# Antibody Fv variants against a DUF1292 protein

The target is a DUF1292 domain-containing protein from Negativicoccus succinicivorans. Its site combines an acidic stretch, strands bearing aromatic and aliphatic side chains, neighboring loops and a helical arginine.

Target sequence: MNDTEVKERLAELGVVETEAEDEVLLVQDFADGRYAVITDSEGRAPETFAEELYWTLYADDGEFLWTVTIQDGAALADLLAAGAGDEDLITRMSDLRAKNTEEFLNRQ

Starting Fv: VH: EVQLVQSGAEVKKPGSSVKVSCKASGYTFSKSTISWVRQAPGQGLEWMGEIRLEKGTTYYAQKFQGRVTITADESTSTAYMELSSLRSEDTAVYYCAKLRLVFSVLSYWGQGTLVTVSS VL: NFMLTQPHSVSESPGKTVTISCTRSSGSSKLKDAQWYQQRPGSAPTTVIYRDGFRSSGVPDRFSGSIDSSSNSASLTISGLKTEDEADYYCQSYDGRIVIMVFGGGTKLTVL

Computed backbone of the complex, before any changes:
């Protein structure tokens, strides 16, 4: 899947380009007011979806909650598509974060 | 390219005031947040306050409340920090920095302005 | 308000790994993220790491950050140490609700 195809798929899954201060970010809103921001490793909107992405959850007031690393844009799209509603999706992301942490610690 | 260019070094007498300028370029100034940080010689970084330009709201560290005033001129894309009632312990390099509020990080820094307070 | 405590200095040999700690004072909210800045003598600070371990542009992946909420601390880890890593390192945290930014006291890293 190329960057254009990934970007189109993410848009169909509810990821929206959103203005935040002087930046444009990729944002996914949830019904309870929480939102996720999808970035590259520098905290910016990705210029490519072929590399690691960061999915970061915020409270409705903008408080940082946690981040999970996603392998690439195709993996992100698959995760979003698998979610059966907001809470299921957020739980899947939390589970991935726990798996990533466990894998990192086992390699130490 | 995001740039923050500060005014030149100043020498001040105790009891006077100083106003440091910070000219921004390469991004949308009117929606940004500018933070001010100082560093005394051989010492660490000390946050002074910030201005959130979209609403013009200012916030100050408690230590500087009543002595610092942070302002901006959107027509020149310039932020200002004024520190009054100067003492010798206010001798420091004063930095402006662009705060990315969403990520809580000072992502771009001015070159710094040395303010020397001596009698 | 809260304080962030760093060791005053750390040293290690080229090629080795160093970890710089940053501990939030007790009695308030837990540390959720930390920002890390590198400062060489005579220069403005530059961003290295922020949030849950984002690297700033141009920062090599041998730099990493982590948060340990159980110890209320953050860590900056530098592997494969190079002599150009010799600098002062500051941690920072920001509470956007009450609008308070706090820096740690700074850590001088020496590479011998």
């Amino acid at each position: 899947m190329n960057d254009t195809e990934v970007k189109e798929r993410l848009a169909e899954l509810g990821v929206v380009e959103t203005e935040a201060e002087d930046e444009v970010l990729l944002v996914q809103d949830f019904a309870d007011g929480r939102y996720a921001v999808i970035t590259d490793s520098e905290g910016r909107a990705p210029e490519t979806f072929a590399e690691e992405l960061y999915w970061t959850l915020y409270a409705d007031d903008g408080e940082f909650l946690w981040t999970v690393t996603i392998q690439d844009g195709a993996a992100l799209a698959d995760l979003l598509a698998a979610g059966a509603g907001d809470e299921d999706l957020i739980t899947r992301m939390s589970d991935l974060r726990a798996k990533n942490t466990e894998e990192f610690l086992n390699r130490q | 390219e995001v740039q923050l260019v500060q005014s030149g070094a100043e020498v001040k007498k105790p009891g006077s005031s100083v106003k440091v300028s910070c000219k921004a370029s390469g991004y949308t100034f009117s929606k940004s947040t500018i933070s001010w940080v100082r560093q005394a010689p051989g010492q660490g970084l000390e946050w002074m306050g910030e201005i959130r330009l979209e609403k013009g709201t200012t916030y100050y560290a408690q230590k500087f409340q009543g002595r610092v005033t942070i302002t901006a001129d959107e027509s020149t894309s310039t932020a200002y920090m004024e520190l009054s009632s100067l003492r010798s312990e206010d001798t420091a390099v004063y930095y402006c920095a662009k705060l990315r509020l969403v990520f809580s990080v000072l992502s771009y820094w001015g070159q710094g302005t040395l303010v020397t307070v001596s009698s | 308000n809260f304080m962030l405590t760093q060791p005053h200095s750390v040293s290690e040999s080229p090629g080795k790994t160093v970890t710089i700690s940053c501990t939030r004072s007790s009695g308030s909210s837990k540390l959720k993220d930390a920002q890390w800045y590198q400062q060489r003598p005579g220069s403005a600070p530059t961003t290295v790491i922020y949030r849950d371990g984002f690297r700033s542009s141009g920062v090599p992946d041998r730099f990493s950050g982590s948060i340990d909420s159980s110890s209320n601390s953050a860590s900056l880890t530098i592997s494969g140490l190079k002599t150009e890593d010799e600098a002062d390192y500051y941690c920072q945290s920001y509470d956007g609700r009450i609008v308070i930014m706090v820096f740690g006291g700074g850590t001088k890293l020496t590479v011998l």

All structures and binding outcomes here are computed predictions, not measurements. Numbering is sequential along each chain and follows no antibody scheme.

## Heavy-chain loops at the acidic stretch

Against the target, heavy p.Lys98Arg in CDR-H3 makes for a far worse predicted binder. Lys98 forms a salt bridge with target Asp22, whereas the variant cannot be placed reliably. Because the charge is conserved, side-chain size or geometry probably matters. The starting Fv remains the parent sequence.

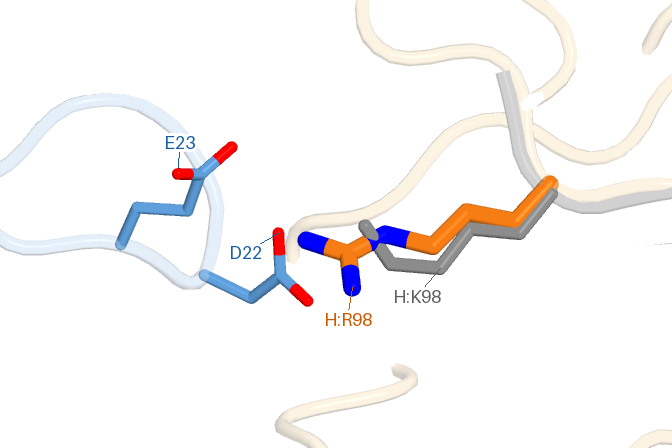
Heavy p.Lys98Arg is overlaid on the parent pose near target Asp22 and Glu23, with the old side chain gray, the new one orange and target residues blue. In every panel, a dashed line is a polar contact in that particular model; the description keeps to bonds found in a majority of the models.

Predicted binding after heavy p.Lys31His in CDR-H1 deteriorates sharply. Lys31 pairs with target Glu19 and rests against Glu21, while the variant has no dependable pose. Histidine, shorter and mostly neutral, is presumably a poor partner for these acids. Lysine stays.

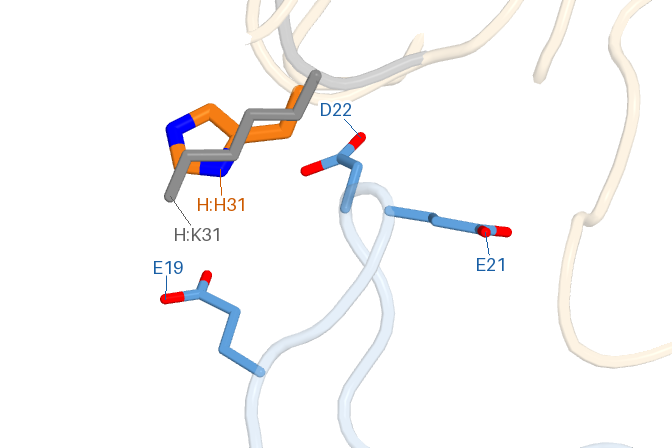
Heavy p.Lys31His is shown with target Glu19, Glu21 and Asp22.

When heavy p.Thr33Arg is introduced into CDR-H1 of the parent sequence, modelled binding declines steeply. Thr33 only grazes target Glu21, and the variant's placement is too uncertain for contacts to explain the decline. Threonine is retained.

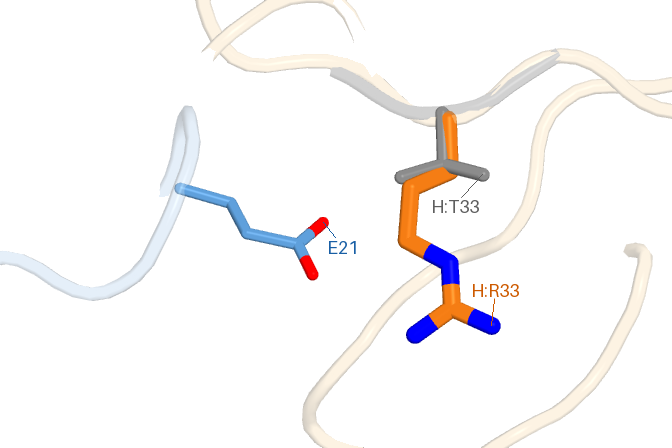
Heavy p.Thr33Arg is overlaid on the parent pose beside target Glu21.

## CDR-H3 at the strand surface

Heavy p.Val102Leu greatly helps predicted binding. Val102 lies against target Tyr58 and hydrogen-bonds to it through its own backbone. Leucine keeps both contacts and also reaches target Tyr35 and Val37, suggesting that its extra carbon fills this hydrophobic patch better.

Elsewhere, heavy Thr33 gains a hydrogen bond to target Glu21, while heavy Thr28, Arg100 and Tyr108 lose contacts with target Asp22, Glu42 and Arg44, respectively. This variant becomes the parent sequence.

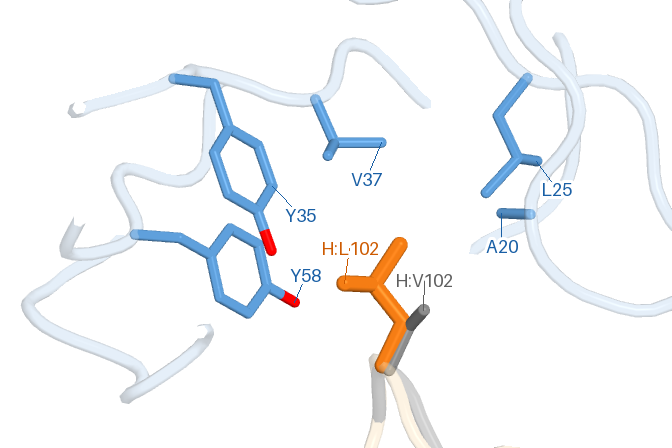
Heavy p.Val102Leu is shown with target Ala20, Leu25, Tyr35, Val37 and Tyr58.

## Polar contacts along target Glu21 to Glu23

The heavy p.Lys98Arg variant, now carrying Leu102, is predicted to bind far less tightly than the parent sequence. Arginine keeps lysine's salt bridge to target Asp22 and adds one to Glu23, but it approaches the positive target Arg44, and heavy Thr33 loses its hydrogen bond. These costs may outweigh the extra bridge, and the mutation is dropped.

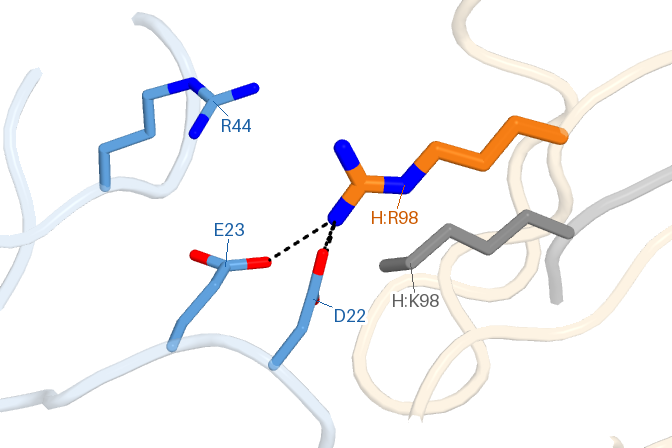
Heavy p.Lys98Arg is shown with target Asp22, Glu23 and Arg44.

Heavy p.Lys98Asn makes for a much worse binder in the predictions. No reliable pose emerges, and a short, neutral amide cannot reproduce the salt bridge to target Asp22. Lys98 remains.

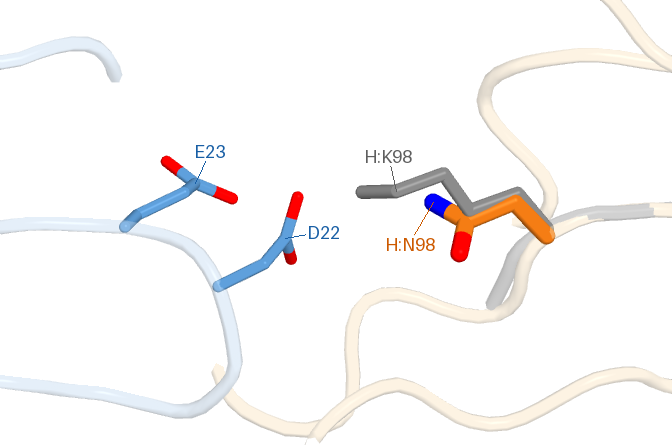
Heavy p.Lys98Asn is overlaid on the parent pose near target Asp22 and Glu23.

Computed binding after heavy p.Thr33Asp deteriorates greatly. Threonine's hydrogen bond to target Glu21 disappears, and aspartate makes no lasting contact, plausibly because the two acids repel. Heavy Leu102 gains a backbone hydrogen bond to Glu21 but leaves target Val37, and heavy Leu101 no longer rests against Glu21. The mutation is not kept.

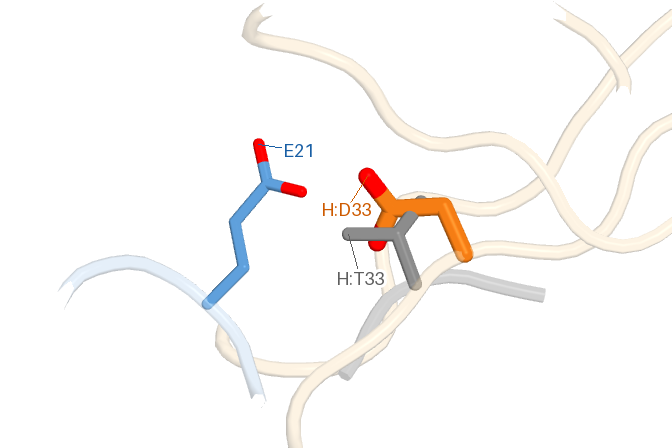
Heavy p.Thr33Asp is shown beside target Glu21.

When heavy p.Arg100His is introduced into CDR-H3, predicted binding declines sharply. Arg100 forms a salt bridge with target Glu23 and a hydrogen bond to the Gly43 backbone. The variant has no trustworthy placement, and histidine probably lacks the reach and charge to serve both partners. Arginine stays.

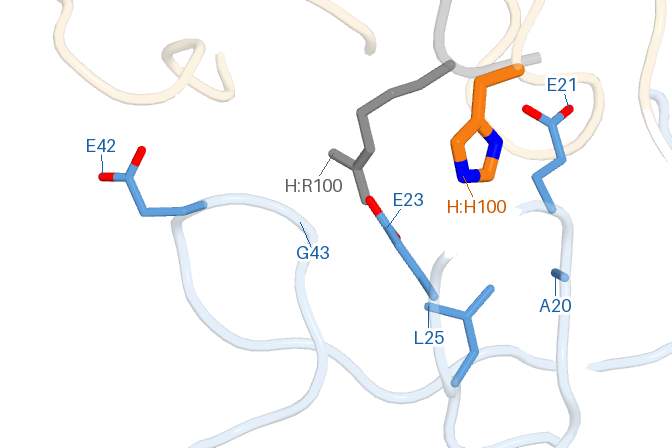
Heavy p.Arg100His is shown with target residues including Glu23, Glu42 and Gly43.

## CDR-L3 at the target Asp61 loop

Light p.Gly96Val helps modelled binding. Glycine has no persistent target contact, whereas valine brushes target Asp61, Gly62 and Glu63. Heavy Leu102 meanwhile loses contact with target Val37. These changes do not clearly explain the gain, although valine may stiffen the loop. The variant becomes the parent sequence.

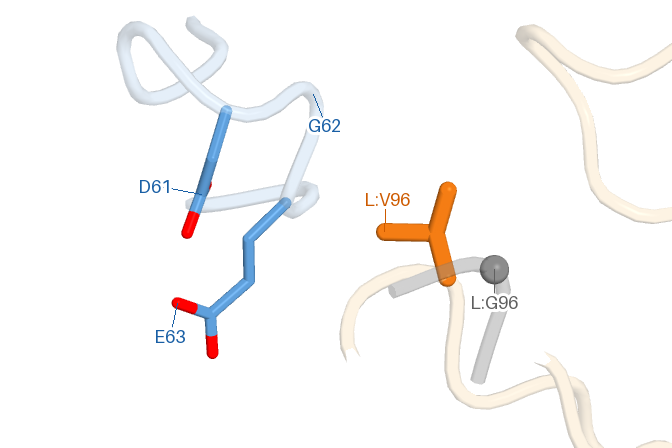
Light p.Gly96Val is shown with target Asp61, Gly62 and Glu63.

## Heavy-chain contacts at target Tyr58 and Glu21

The heavy p.Leu102Val variant is expected to bind less tightly than the parent sequence. Valine preserves the contacts with target Tyr58 but trades Tyr35 for Leu25, while light Arg51 also meets Tyr58. Both comparisons at this position thus suggest that reaching Tyr35 is useful. Leucine is retained.

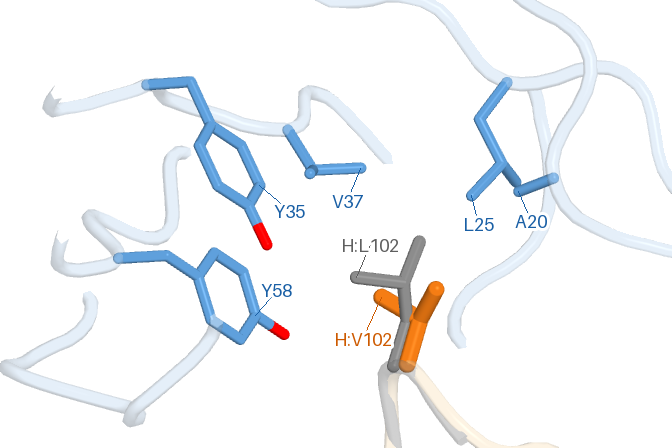
Heavy p.Leu102Val is shown with target Ala20, Leu25, Tyr35, Val37 and Tyr58.

In the current parent sequence, heavy p.Thr33Arg makes for a far worse predicted binder. A salt bridge replaces the hydrogen bond to target Glu21, and heavy Thr28, Arg100 and Tyr108 regain their starting contacts. However, heavy Leu101 loses its backbone hydrogen bond to Glu21, and light Phe54 leaves target Gly43. Arginine's bulk may shift the interface despite its complementary charge. Thr33 stays.

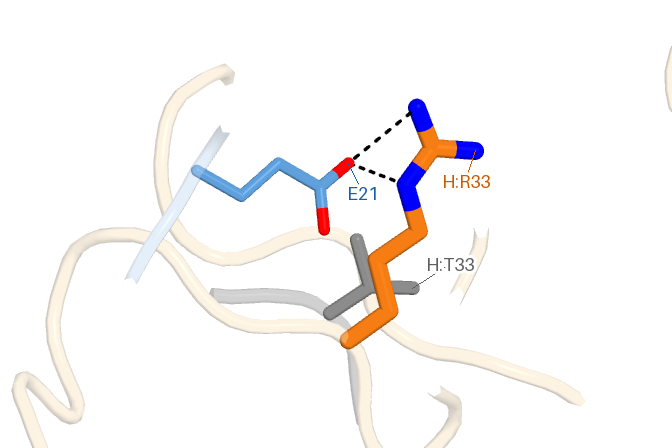
Heavy p.Thr33Arg is shown beside target Glu21.

## CDR-L2 and CDR-H3 across the site

Predicted binding after light p.Phe54Val in CDR-L2 deteriorates severely. Phenylalanine lies against target Gly43 and Tyr54, but valine reaches only Tyr54. New contacts from heavy Phe103, heavy Tyr108 and light Tyr50 apparently cannot replace the ring's broad surface. Phenylalanine is kept.

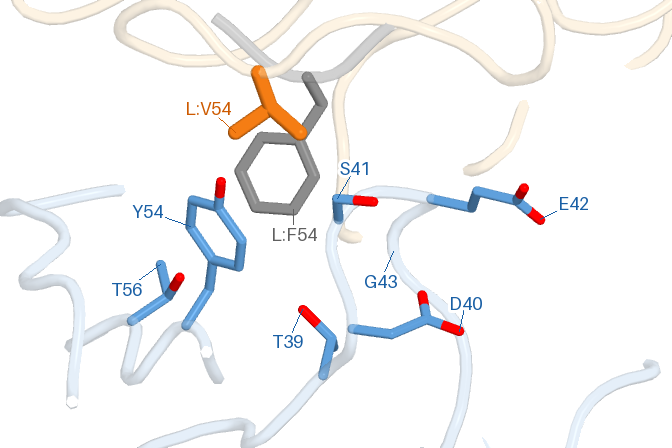
Light p.Phe54Val is shown with target Thr39 to Gly43, Tyr54 and Thr56.

When light p.Asp52Tyr is introduced into CDR-L2, computed binding holds about steady. Asp52 pairs with target Arg97 in the starting complex, but in this parent sequence it only skims target Phe64 and Thr67. Tyrosine merely grazes Thr67, so little seems to be lost or gained. The mutation is not carried forward.

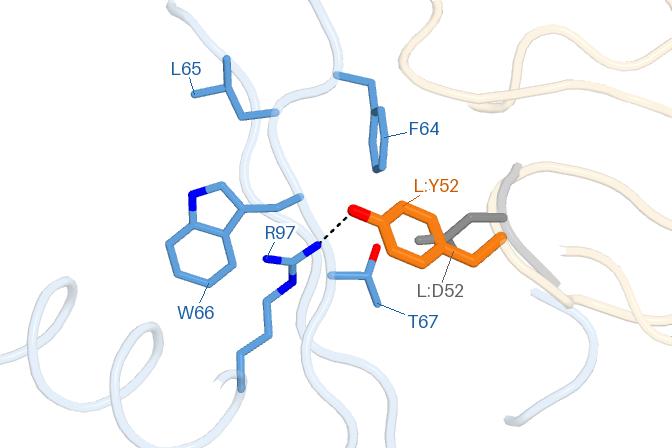
Light p.Asp52Tyr is shown with target Phe64 to Thr67 and Arg97.

Heavy p.Arg100Ser greatly hurts predicted binding. Arginine engages target Glu23 and the Gly43 backbone, and lies against target Arg44 despite their like charge. The variant cannot be positioned with confidence. As with histidine, lost length and charge are the likely cause, and Arg100 remains.

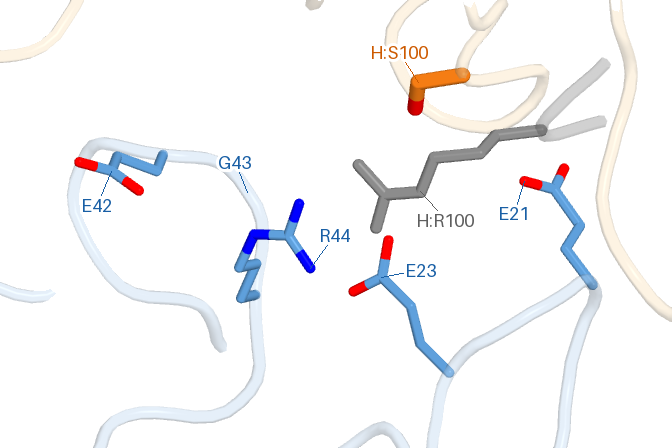
Heavy p.Arg100Ser is shown with target Glu21, Glu23 and Glu42 to Arg44.

The light p.Asp52Glu variant is predicted to bind more tightly than the parent sequence. Where aspartate makes only glancing contact, glutamate rests against target Phe64, hydrogen-bonds to the Thr67 backbone and forms a salt bridge with target Arg97. The extra methylene appears to bring the acid within reach of these partners. Heavy Thr33 also gains a backbone hydrogen bond to target Glu21. This variant becomes the parent sequence.

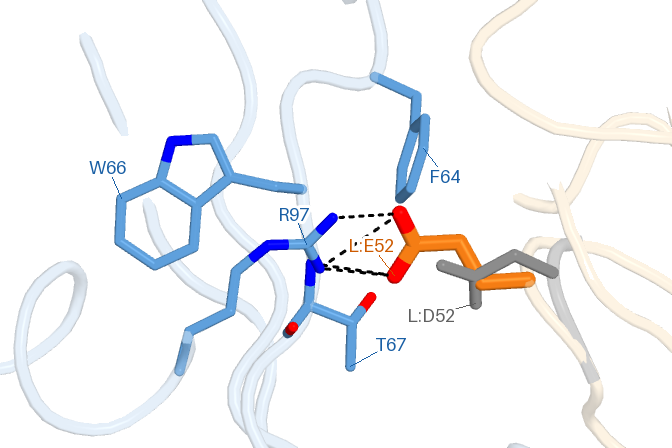
Light p.Asp52Glu is shown with target Phe64, Trp66, Thr67 and Arg97.

On this background, heavy p.Lys98Arg makes for a far worse modelled binder. Arginine bridges target Asp22 and Glu23, where lysine bridges only Asp22. Yet heavy Lys31 loses contact with Asp22, and heavy Thr33 loses its backbone hydrogen bond to target Glu21. The larger guanidinium group may disturb the seating of CDR-H1. Lysine is retained.

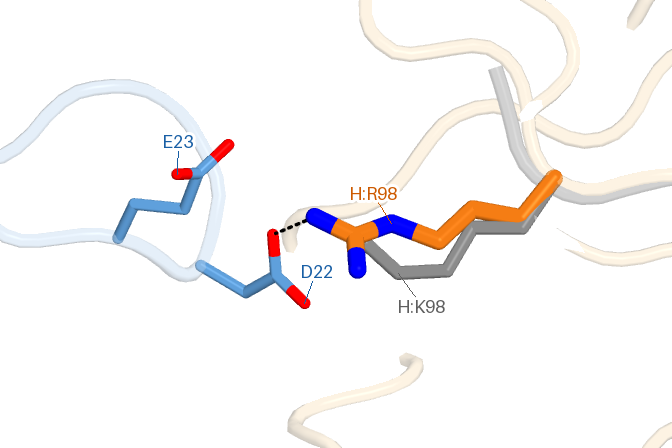
Heavy p.Lys98Arg is shown with target Asp22 and Glu23.

## The whole interface

The best-ranked design carries heavy p.Val102Leu and light p.Asp52Glu/p.Gly96Val. It is predicted to bind far better than the starting Fv, and its interface is modelled with confidence.

Final Fv: VH: EVQLVQSGAEVKKPGSSVKVSCKASGYTFSKSTISWVRQAPGQGLEWMGEIRLEKGTTYYAQKFQGRVTITADESTSTAYMELSSLRSEDTAVYYCAKLRLLFSVLSYWGQGTLVTVSS VL: NFMLTQPHSVSESPGKTVTISCTRSSGSSKLKDAQWYQQRPGSAPTTVIYREGFRSSGVPDRFSGSIDSSSNSASLTISGLKTEDEADYYCQSYDVRIVIMVFGGGTKLTVL

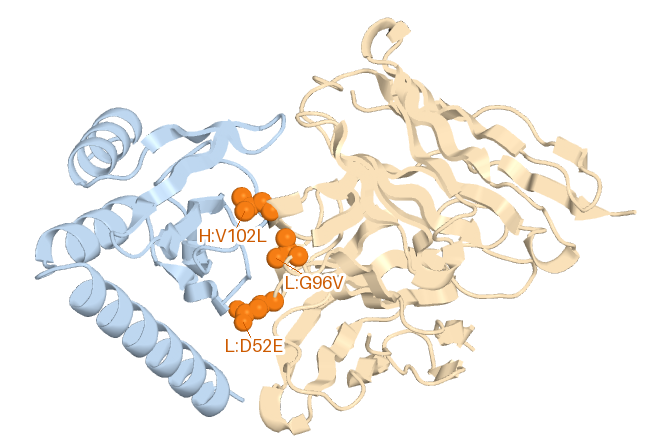
The final complex is shown with the target pale blue, the binder pale orange and side chains that differ from the start as orange spheres.

Along the target's acidic stretch, the predictions favor heavy Lys31 for Glu19, Lys98 for Asp22 and Arg100 for Glu23, with a small hydrogen-bonding threonine at heavy position 33 for Glu21. On the strands, they favor leucine at heavy position 102 against target Tyr35, Val37 and Tyr58, and an aromatic ring at light position 54 spanning target Gly43 and Tyr54. Light position 52 does best with an acid long enough to reach target Arg97, and light position 96 does better with valine than glycine, for reasons that remain uncertain.

The predictions argue against replacing the three basic heavy-chain residues with shorter, largely neutral ones, shrinking the hydrophobic side chains, or placing an acid beside target Glu21. They also disfavor arginine at heavy positions 33 and 98, where an added salt bridge comes with the loss of neighboring contacts.